# Side-chain changes in a minibinder against a bacterial peptidoglycan-binding protein

The starting design was a 64-residue, four-helix minibinder that lay across a largely loop-built surface of a bacterial peptidoglycan-binding protein.

Target: MATVPLTPALAAEYASLFDACTVQPRHAAQVTAAVRGLLQHRDRYAALGSDLGIPWHFPAILHTMECSGRFDRHLHNGDPLTARTSRVPSGRPGQGQPPFTWEQSAADALAMKKLGPGTDWSLPGTLYQFERYNGFGYRLQHGIHSPYLWSFSNHYTGGKYVADGTWSATAVSKQCGAAVLLKELMARGEA

Starting binder: ELTLAELQRQDAEFQRLFQALRRDPRNEAVYRALQALLDGNEELQEFLGDEFRIFRRFFRRFYR

Structure prediction before any mutation:
Amino acid sequence: MATVPLTPALAAEYASLFDACTVQPRHAAQVTAAVRGLLQHRDRYAALGSDLGIPWHFPAILHTMECSGRFDRHLHNGDPLTARTSRVPSGRPGQGQPPFTWEQSAADALAMKKLGPGTDWSLPGTLYQFERYNGFGYRLQHGIHSPYLWSFSNHYTGGKYVADGTWSATAVSKQCGAAVLLKELMARGEA
Amino acid sequence: ELTLAELQRQDAEFQRLFQALRRDPRNEAVYRALQALLDGNEELQEFLGDEFRIFRRFFRRFYR
Repeated sequence: MATVPLTPALAAEYASLFDACTVQPRHAAQVTAAVRGLLQHRDRYAALGSDLGIPWHFPAILHTMECSGRFDRHLHNGDPLTARTSRVPSGRPGQGQPPFTWEQSAADALAMKKLGPGTDWSLPGTLYQFERYNGFGYRLQHGIHSPYLWSFSNHYTGGKYVADGTWSATAVSKQCGAAVLLKELMARGEA
Repeated sequence: ELTLAELQRQDAEFQRLFQALRRDPRNEAVYRALQALLDGNEELQEFLGDEFRIFRRFFRRFYR
């Protein structure tokens, strides 16, 4: 069971935030560059998504957020594709032999998270899966909209965990949020 | 599946171990205890969020 379920109230919150989401002007160029990077590899993400029953923008944005778009690293945790993962998670993928393709790794990682055609891929469902992937700490412990979704938008002004894992109320995420990327893709007719 | 009380207990154990690792980043026994607590534990990972991600990234160079 998820620690925060996707209730009708939470779905309405996501929809309202997404509708009202605007990019902070000082970050507009970074958002554009990030979206161009996603589009450069769209066919690769779309092939994976088609095989898994997942919209292409979900693995694309997730890969950017988690691995900086590197196709030589496991989606699970960034371990090299030359071996099974050895940290957390360990021993993945369990099937096949190294070296792995990025697609083999990504399919295994998404399956471990139980993501597929049965997942609610509506707009609120997609935003929920992005927040859940990073975790609900910002929401539950700090009462702020997660920078994993909303960094570079009007919905996030500061607060993050810093390099040693401690909370700083004044530190600001320098990574474009997943919801911001998704909204820009949709504005371009790409999602 | 984990109750909130069990997640809070495991969070407390994570916090204790992570603090110890921050004080001594080369303590392999503490790192392996954290790894054992987290591996296969999707609910704790979701509960921790960015603290878990930082654990994975911050200590990577010490445990290649």

Binder helix 4 supplied much of the interface, placing Asp50 against target Tyr138 and Tyr161 and pairing Arg53 and Arg56 with target Glu66. Binder Gln35 and Asp39 held the target's Ser86–Ser90 loop, while Glu46 paired with target Arg132. All structures and binding effects described here came from computation rather than measurement.

## 1. R22Q+D39N

Our calculations indicated that R22Q+D39N strongly disfavored complex formation relative to the starting design, the initial reference. Binder Arg22 had hydrogen-bonded to the backbone of target Asp164, and Asp39 to target Ser90. Weakening these bonds may have mattered, but the variant could not be placed reliably.

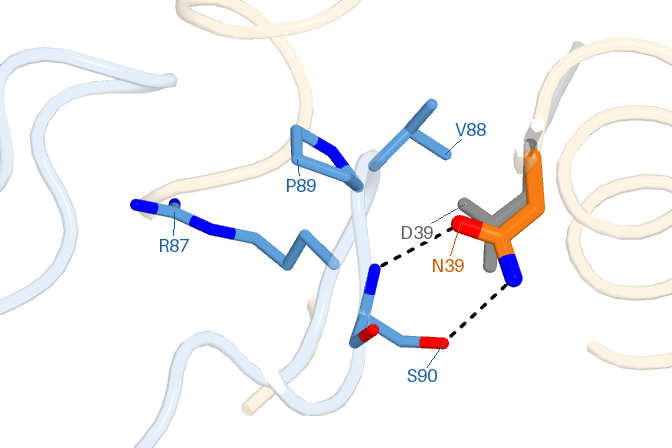
D39N is shown near target Pro89 and Ser90, with the old side chain gray, the new one orange and target residues blue. The close-ups each come from a single predicted structure, whose polar contacts are dashed; the text follows the consensus of the predictions, so the two can differ.

## 2. R22K+E51D

Introducing R22K+E51D gave much looser predicted binding. Binder Arg22, in helix 1, had rested against target Asp164, and Glu51, in helix 4, against target Tyr161. Both changes preserved charge, suggesting that reach or shape mattered, although no dependable structure emerged.

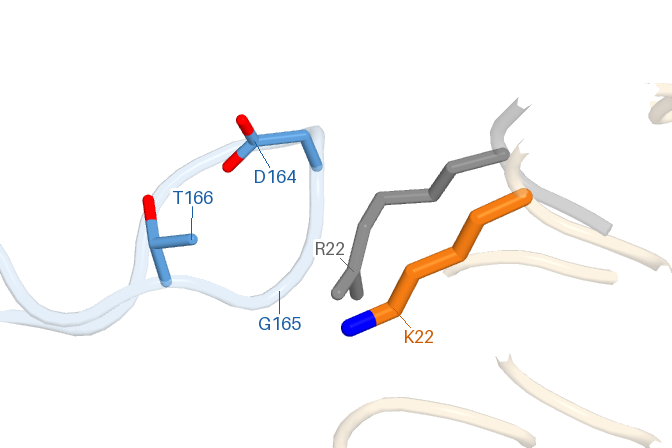
R22K is shown near target Asp164, Gly165 and Thr166.

## 3. D50L+R64Q

With D50L+R64Q, predicted affinity rose sharply, and this design became the reference. Binder Asp50 had hydrogen-bonded to target Asn134 and Tyr138. In a shifted pose, Leu50 lay against target Gly135, Gly137, Tyr138 and Tyr161. Aromatic rings and exposed glycine backbone plausibly suited leucine, which avoids the cost of burying a charge. The binder's terminal residue lost only a marginal contact with target Arg87, but the two changes were not separated.

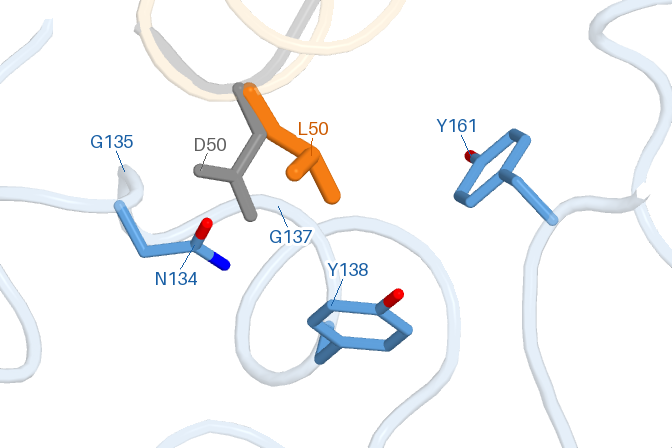
D50L is shown among target Asn134, Tyr138 and Tyr161, with the old binder overlaid on the new pose.

## 4. L50E+R53N

Calculations showed L50E+R53N strongly disfavoring the complex. Binder Glu50 hydrogen-bonded to target Asn134 but lost leucine's glycine contacts, and the pose moved. Nearby in helix 4, Asn53 lacked arginine's salt bridge to target Glu66 and only grazed Asn134. Either loss could have contributed.

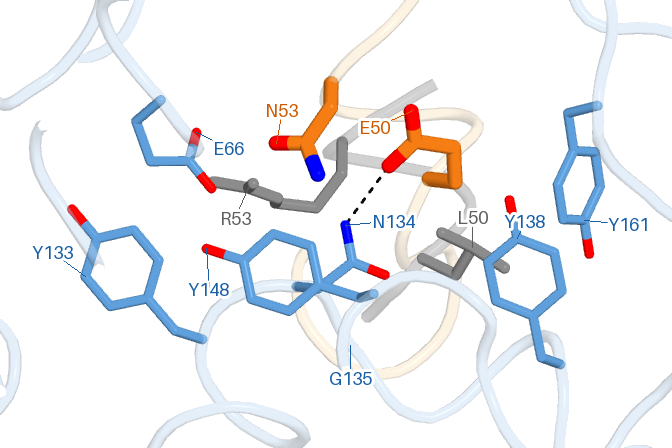
L50E+R53N is shown with target Glu66, Asn134, Tyr138 and Tyr161.

## 5. E46Y+R61E

Modelled binding became much looser with E46Y+R61E. Tyrosine could not preserve the salt bridge from binder Glu46, in helix 3, to target Arg132, whereas binder Arg61 had only brushed target Ala163. The lost charge pair seemed the likelier cause, but no reliable pose supported this.

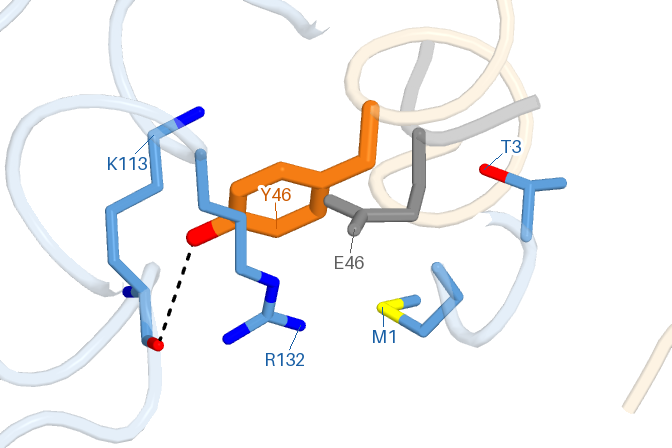
E46Y is shown near target Lys113 and Arg132.

## 6. R22K+L50F

When the binder carried R22K+L50F, its expected affinity fell steeply and its placement became uncertain. Binder Arg22 had hydrogen-bonded to the backbone of target Gly165. Lysine may have missed that bond, or phenylalanine may have crowded the target tyrosines around position 50.

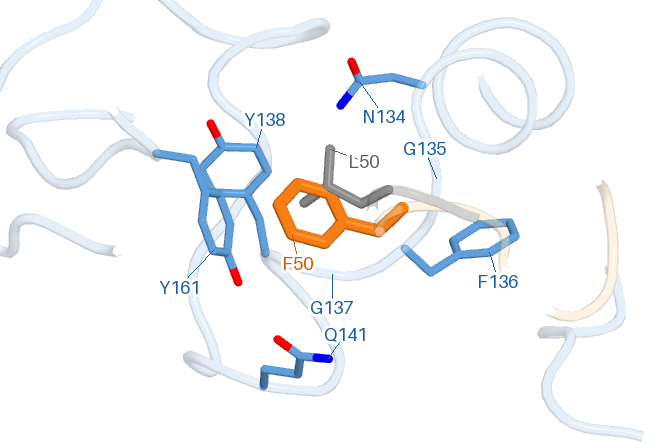
L50F is shown with target Gly137, Tyr138 and Tyr161.

## 7. L50Y+F58I

L50Y+F58I was calculated to disfavor association strongly. Binder Leu50 and Phe58 had both touched target Tyr161, with Phe58 also covering target Val162 and Ala163. Enlarging one side chain while shrinking the other may have spoiled the fit of helix 4, though no trustworthy pose resulted.

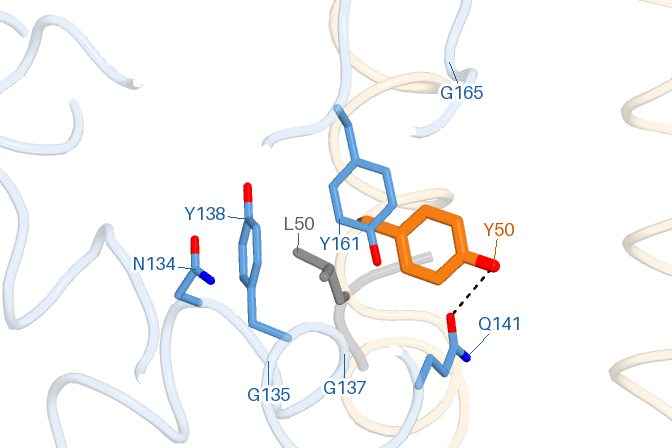
L50Y is shown near target Tyr138, Gln141 and Tyr161.

## 8. R53N+F59V

Introducing R53N+F59V gave tighter predicted binding, and both changes joined D50L+R64Q in the reference. Binder Asn53 gave up the salt bridge to target Glu66 but hydrogen-bonded to the backbone of Tyr133 and Asn134, a role suited to a short amide. Binder position 59 remained peripheral, brushing target Arg87 instead of Asp164 and Gly165.

Elsewhere, binder Tyr31 gained contact with target Arg87, and Gln35 bonded to that loop's backbone, although some other packing was lost. R53N had also appeared in round 4, so the accompanying change apparently mattered.

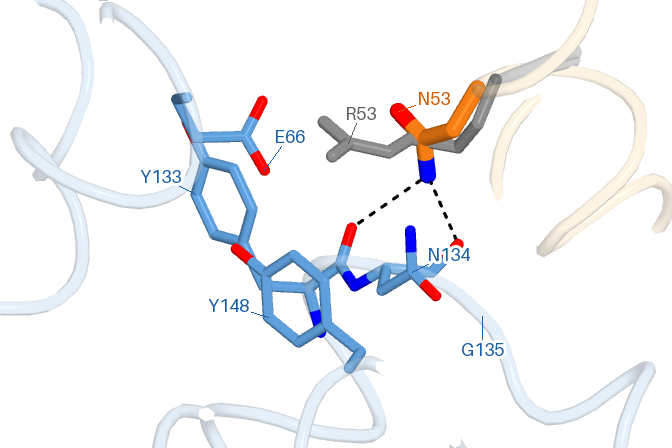
R53N is shown with target Glu66, Tyr133 and Asn134.

## 9. G49Y+F62I

With G49Y+F62I, computed affinity dropped sharply. Binder Gly49, in the loop before helix 4, had skirted target Asn134 and Gly135, while Phe62 had covered target Ala163. Tyrosine may have crowded the turn, or isoleucine may have packed less well; the complex was too uncertain to tell.

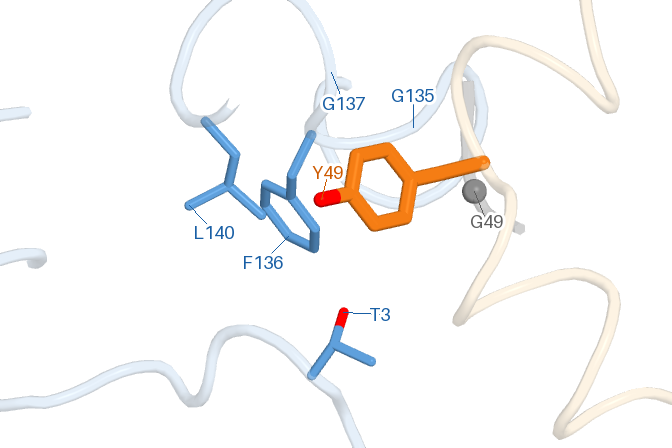
G49Y is shown near target Gly135, Phe136 and Gly137.

## 10. Q19A+L50E

Our calculations indicated that Q19A+L50E strongly disfavored complex formation. Binder position 19 made no lasting target contact in either form. Glu50 bonded to target Asn134 but left Gly135 and Gly137, and binder Asn53 lost its bonds to the target backbone. This pointed to glutamate as the likelier cause.

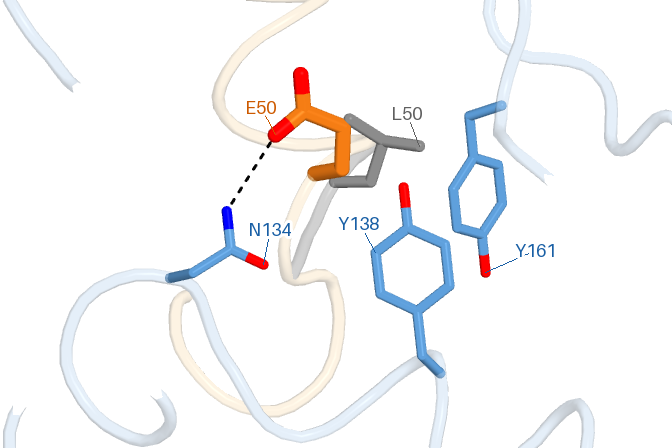
L50E is shown with target Asn134, Tyr138 and Tyr161, with the old binder overlaid on the new pose.

## 11. L50E+F52Y

Predicted binding was far looser after L50E+F52Y, and no credible pose was found. Besides placing charge near the target tyrosines, the changes added a hydroxyl to binder Phe52, possibly a poor match for its nonpolar partner, target Val88.

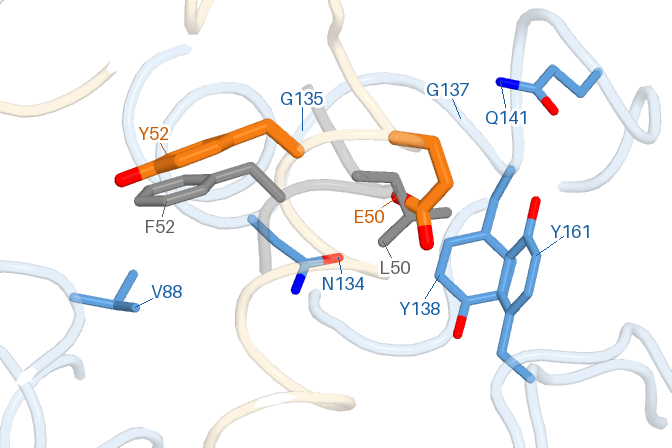
L50E+F52Y is shown with target Val88, Tyr138 and Tyr161.

## 12. A20Q+R56K

With A20Q+R56K, expected affinity held about steady, and the reference was retained. Binder Lys56 kept arginine's hydrogen bond to the backbone of target His76 and added packing against Asn77, while binder Arg60 lost its bond to that asparagine. These effects may have balanced. Binder position 20 remained without a stable contact.

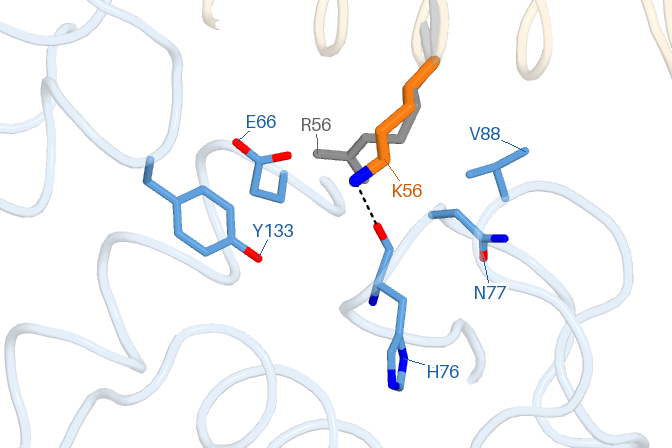
R56K is shown near target Glu66, His76 and Asn77.

## 13. E46N+F52H

E46N+F52H was computed to disfavor the complex strongly. Neutral Asn46 could not form the binder's salt bridge to target Arg132, and His52 offered target Val88 a smaller, more polar ring. Without a reliable structure, both explanations remained inferences.

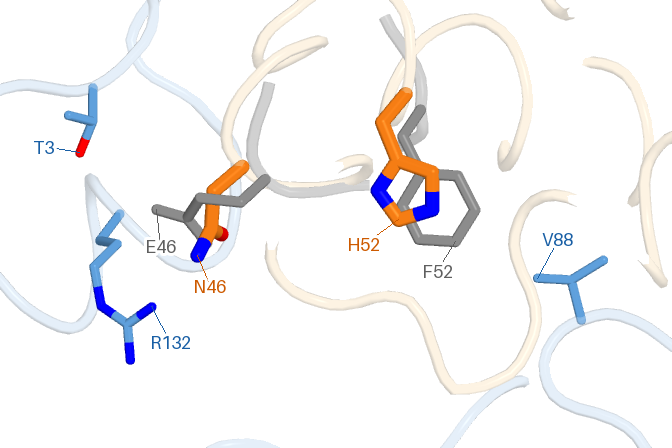
E46N+F52H is shown with target Thr3, Val88 and Arg132.

## 14. Q15R+L50E

Introducing Q15R+L50E greatly loosened modelled binding and left the pose unresolved. Binder Gln15, in helix 1, had no persistent target contact, so the loss of Leu50's nonpolar packing was the more plausible cause.

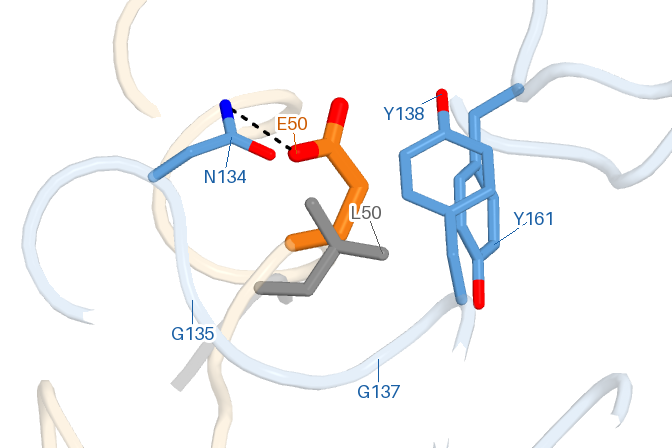
L50E is shown near target Gly135, Gly137 and Tyr138.

## 15. R56K+Y63W

When the binder carried R56K+Y63W, predicted affinity was essentially unchanged, and neither change was kept. Binder Lys56 again bonded to target His76. Trp63 preserved a backbone hydrogen bond with target Arg87, which may explain why the larger ring was tolerated, although binder Tyr31 and Phe62 lost their packing.

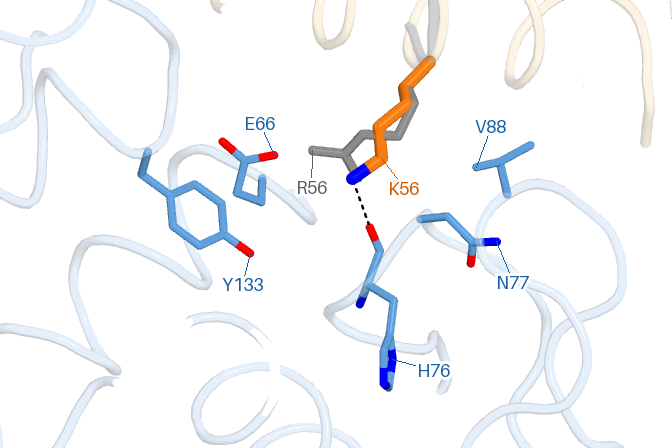
R56K is shown with target His76, Asn77 and Val88.

## 16. E28R+L50E

Calculations indicated that E28R+L50E strongly disfavored association, with no dependable placement. Binder Glu28, in helix 2, had not steadily engaged the target. An effect of reversing its charge was possible, but replacing Leu50 against the target tyrosines offered the simpler explanation.

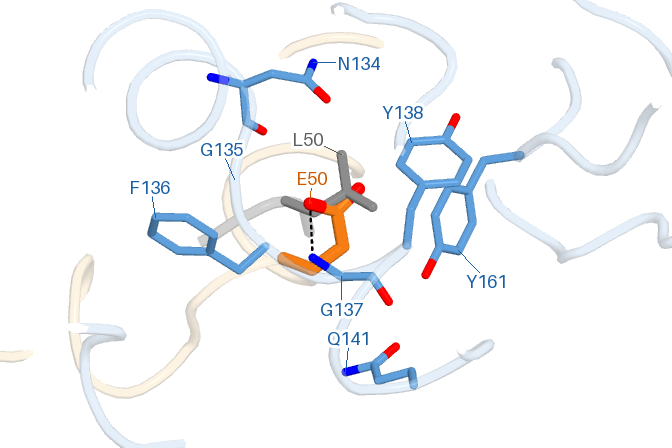
L50E is shown among target Asn134, Tyr138 and Tyr161.

## 17. Y31L+L50E

Y31L+L50E produced much looser predicted binding. Binder Leu31 still touched target Arg87, while Glu50 again traded glycine contacts for a bond to target Asn134. The binder shifted, gaining contacts at target Arg132 and Phe136 but losing some along Arg87–Ser90, apparently an unfavorable exchange.

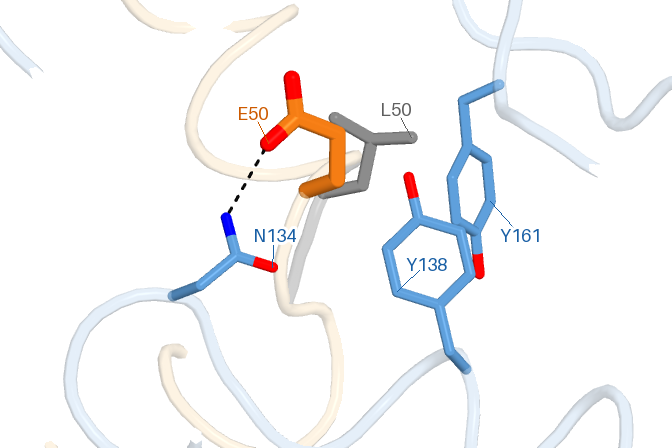
L50E is shown near target Asn134, Tyr138 and Tyr161, with the old binder superimposed on the new pose.

## 18. D39E+L50I

With D39E+L50I, computed affinity fell steeply. Binder Glu39 preserved the contacts with target Pro89 and Ser90. Ile50 kept most of leucine's packing but missed target Asn134, and binder Phe47 lost its backbone bond to target Met1. These modest differences did not readily explain so large a decline.

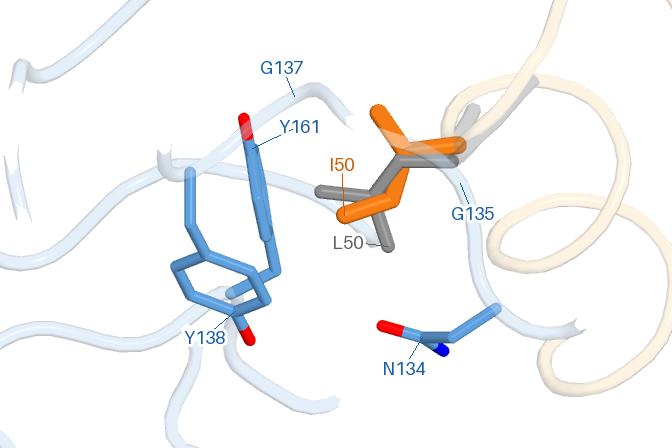
L50I is shown with target Asn134, Tyr138 and Tyr161.

## Final design and target preferences

The best design came from round 8 and carried D50L+R53N+F59V+R64Q. It was predicted to bind far better than the start, with a confidently modelled interface.

Final binder: ELTLAELQRQDAEFQRLFQALRRDPRNEAVYRALQALLDGNEELQEFLGLEFNIFRRFVRRFYQ

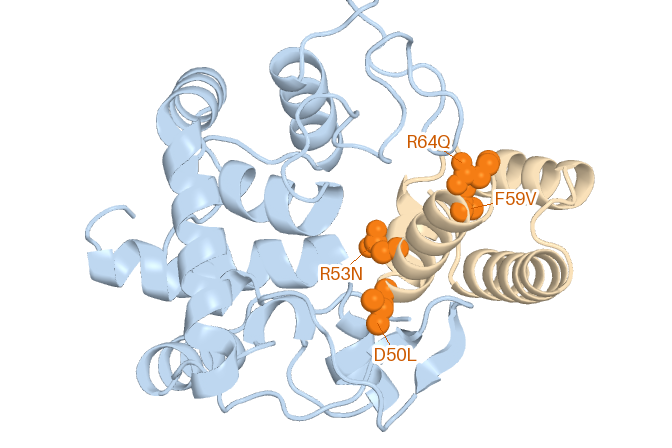
The final complex is shown with the target pale blue, the binder pale orange and side chains differing from the start as orange spheres.

The predictions favored leucine at binder position 50, against the target's Asn134–Tyr138 segment and Tyr161, together with a short amide at 53 to bond with target backbone. They also favored retaining acidic Glu46 opposite target Arg132, Asp39 at target Ser90, and phenylalanines at 52, 58 and 62 against target Val88, Asp164 and Ala163. Binder position 56 accepted arginine or lysine, and 63 tyrosine or tryptophan.

The predictions argued against acidic, aromatic or β-branched residues at 50, neutral residues at 46, more polar rings at 52, bulk at 49 and replacing Arg22. Because every round paired its changes, these single-position preferences remained inferences.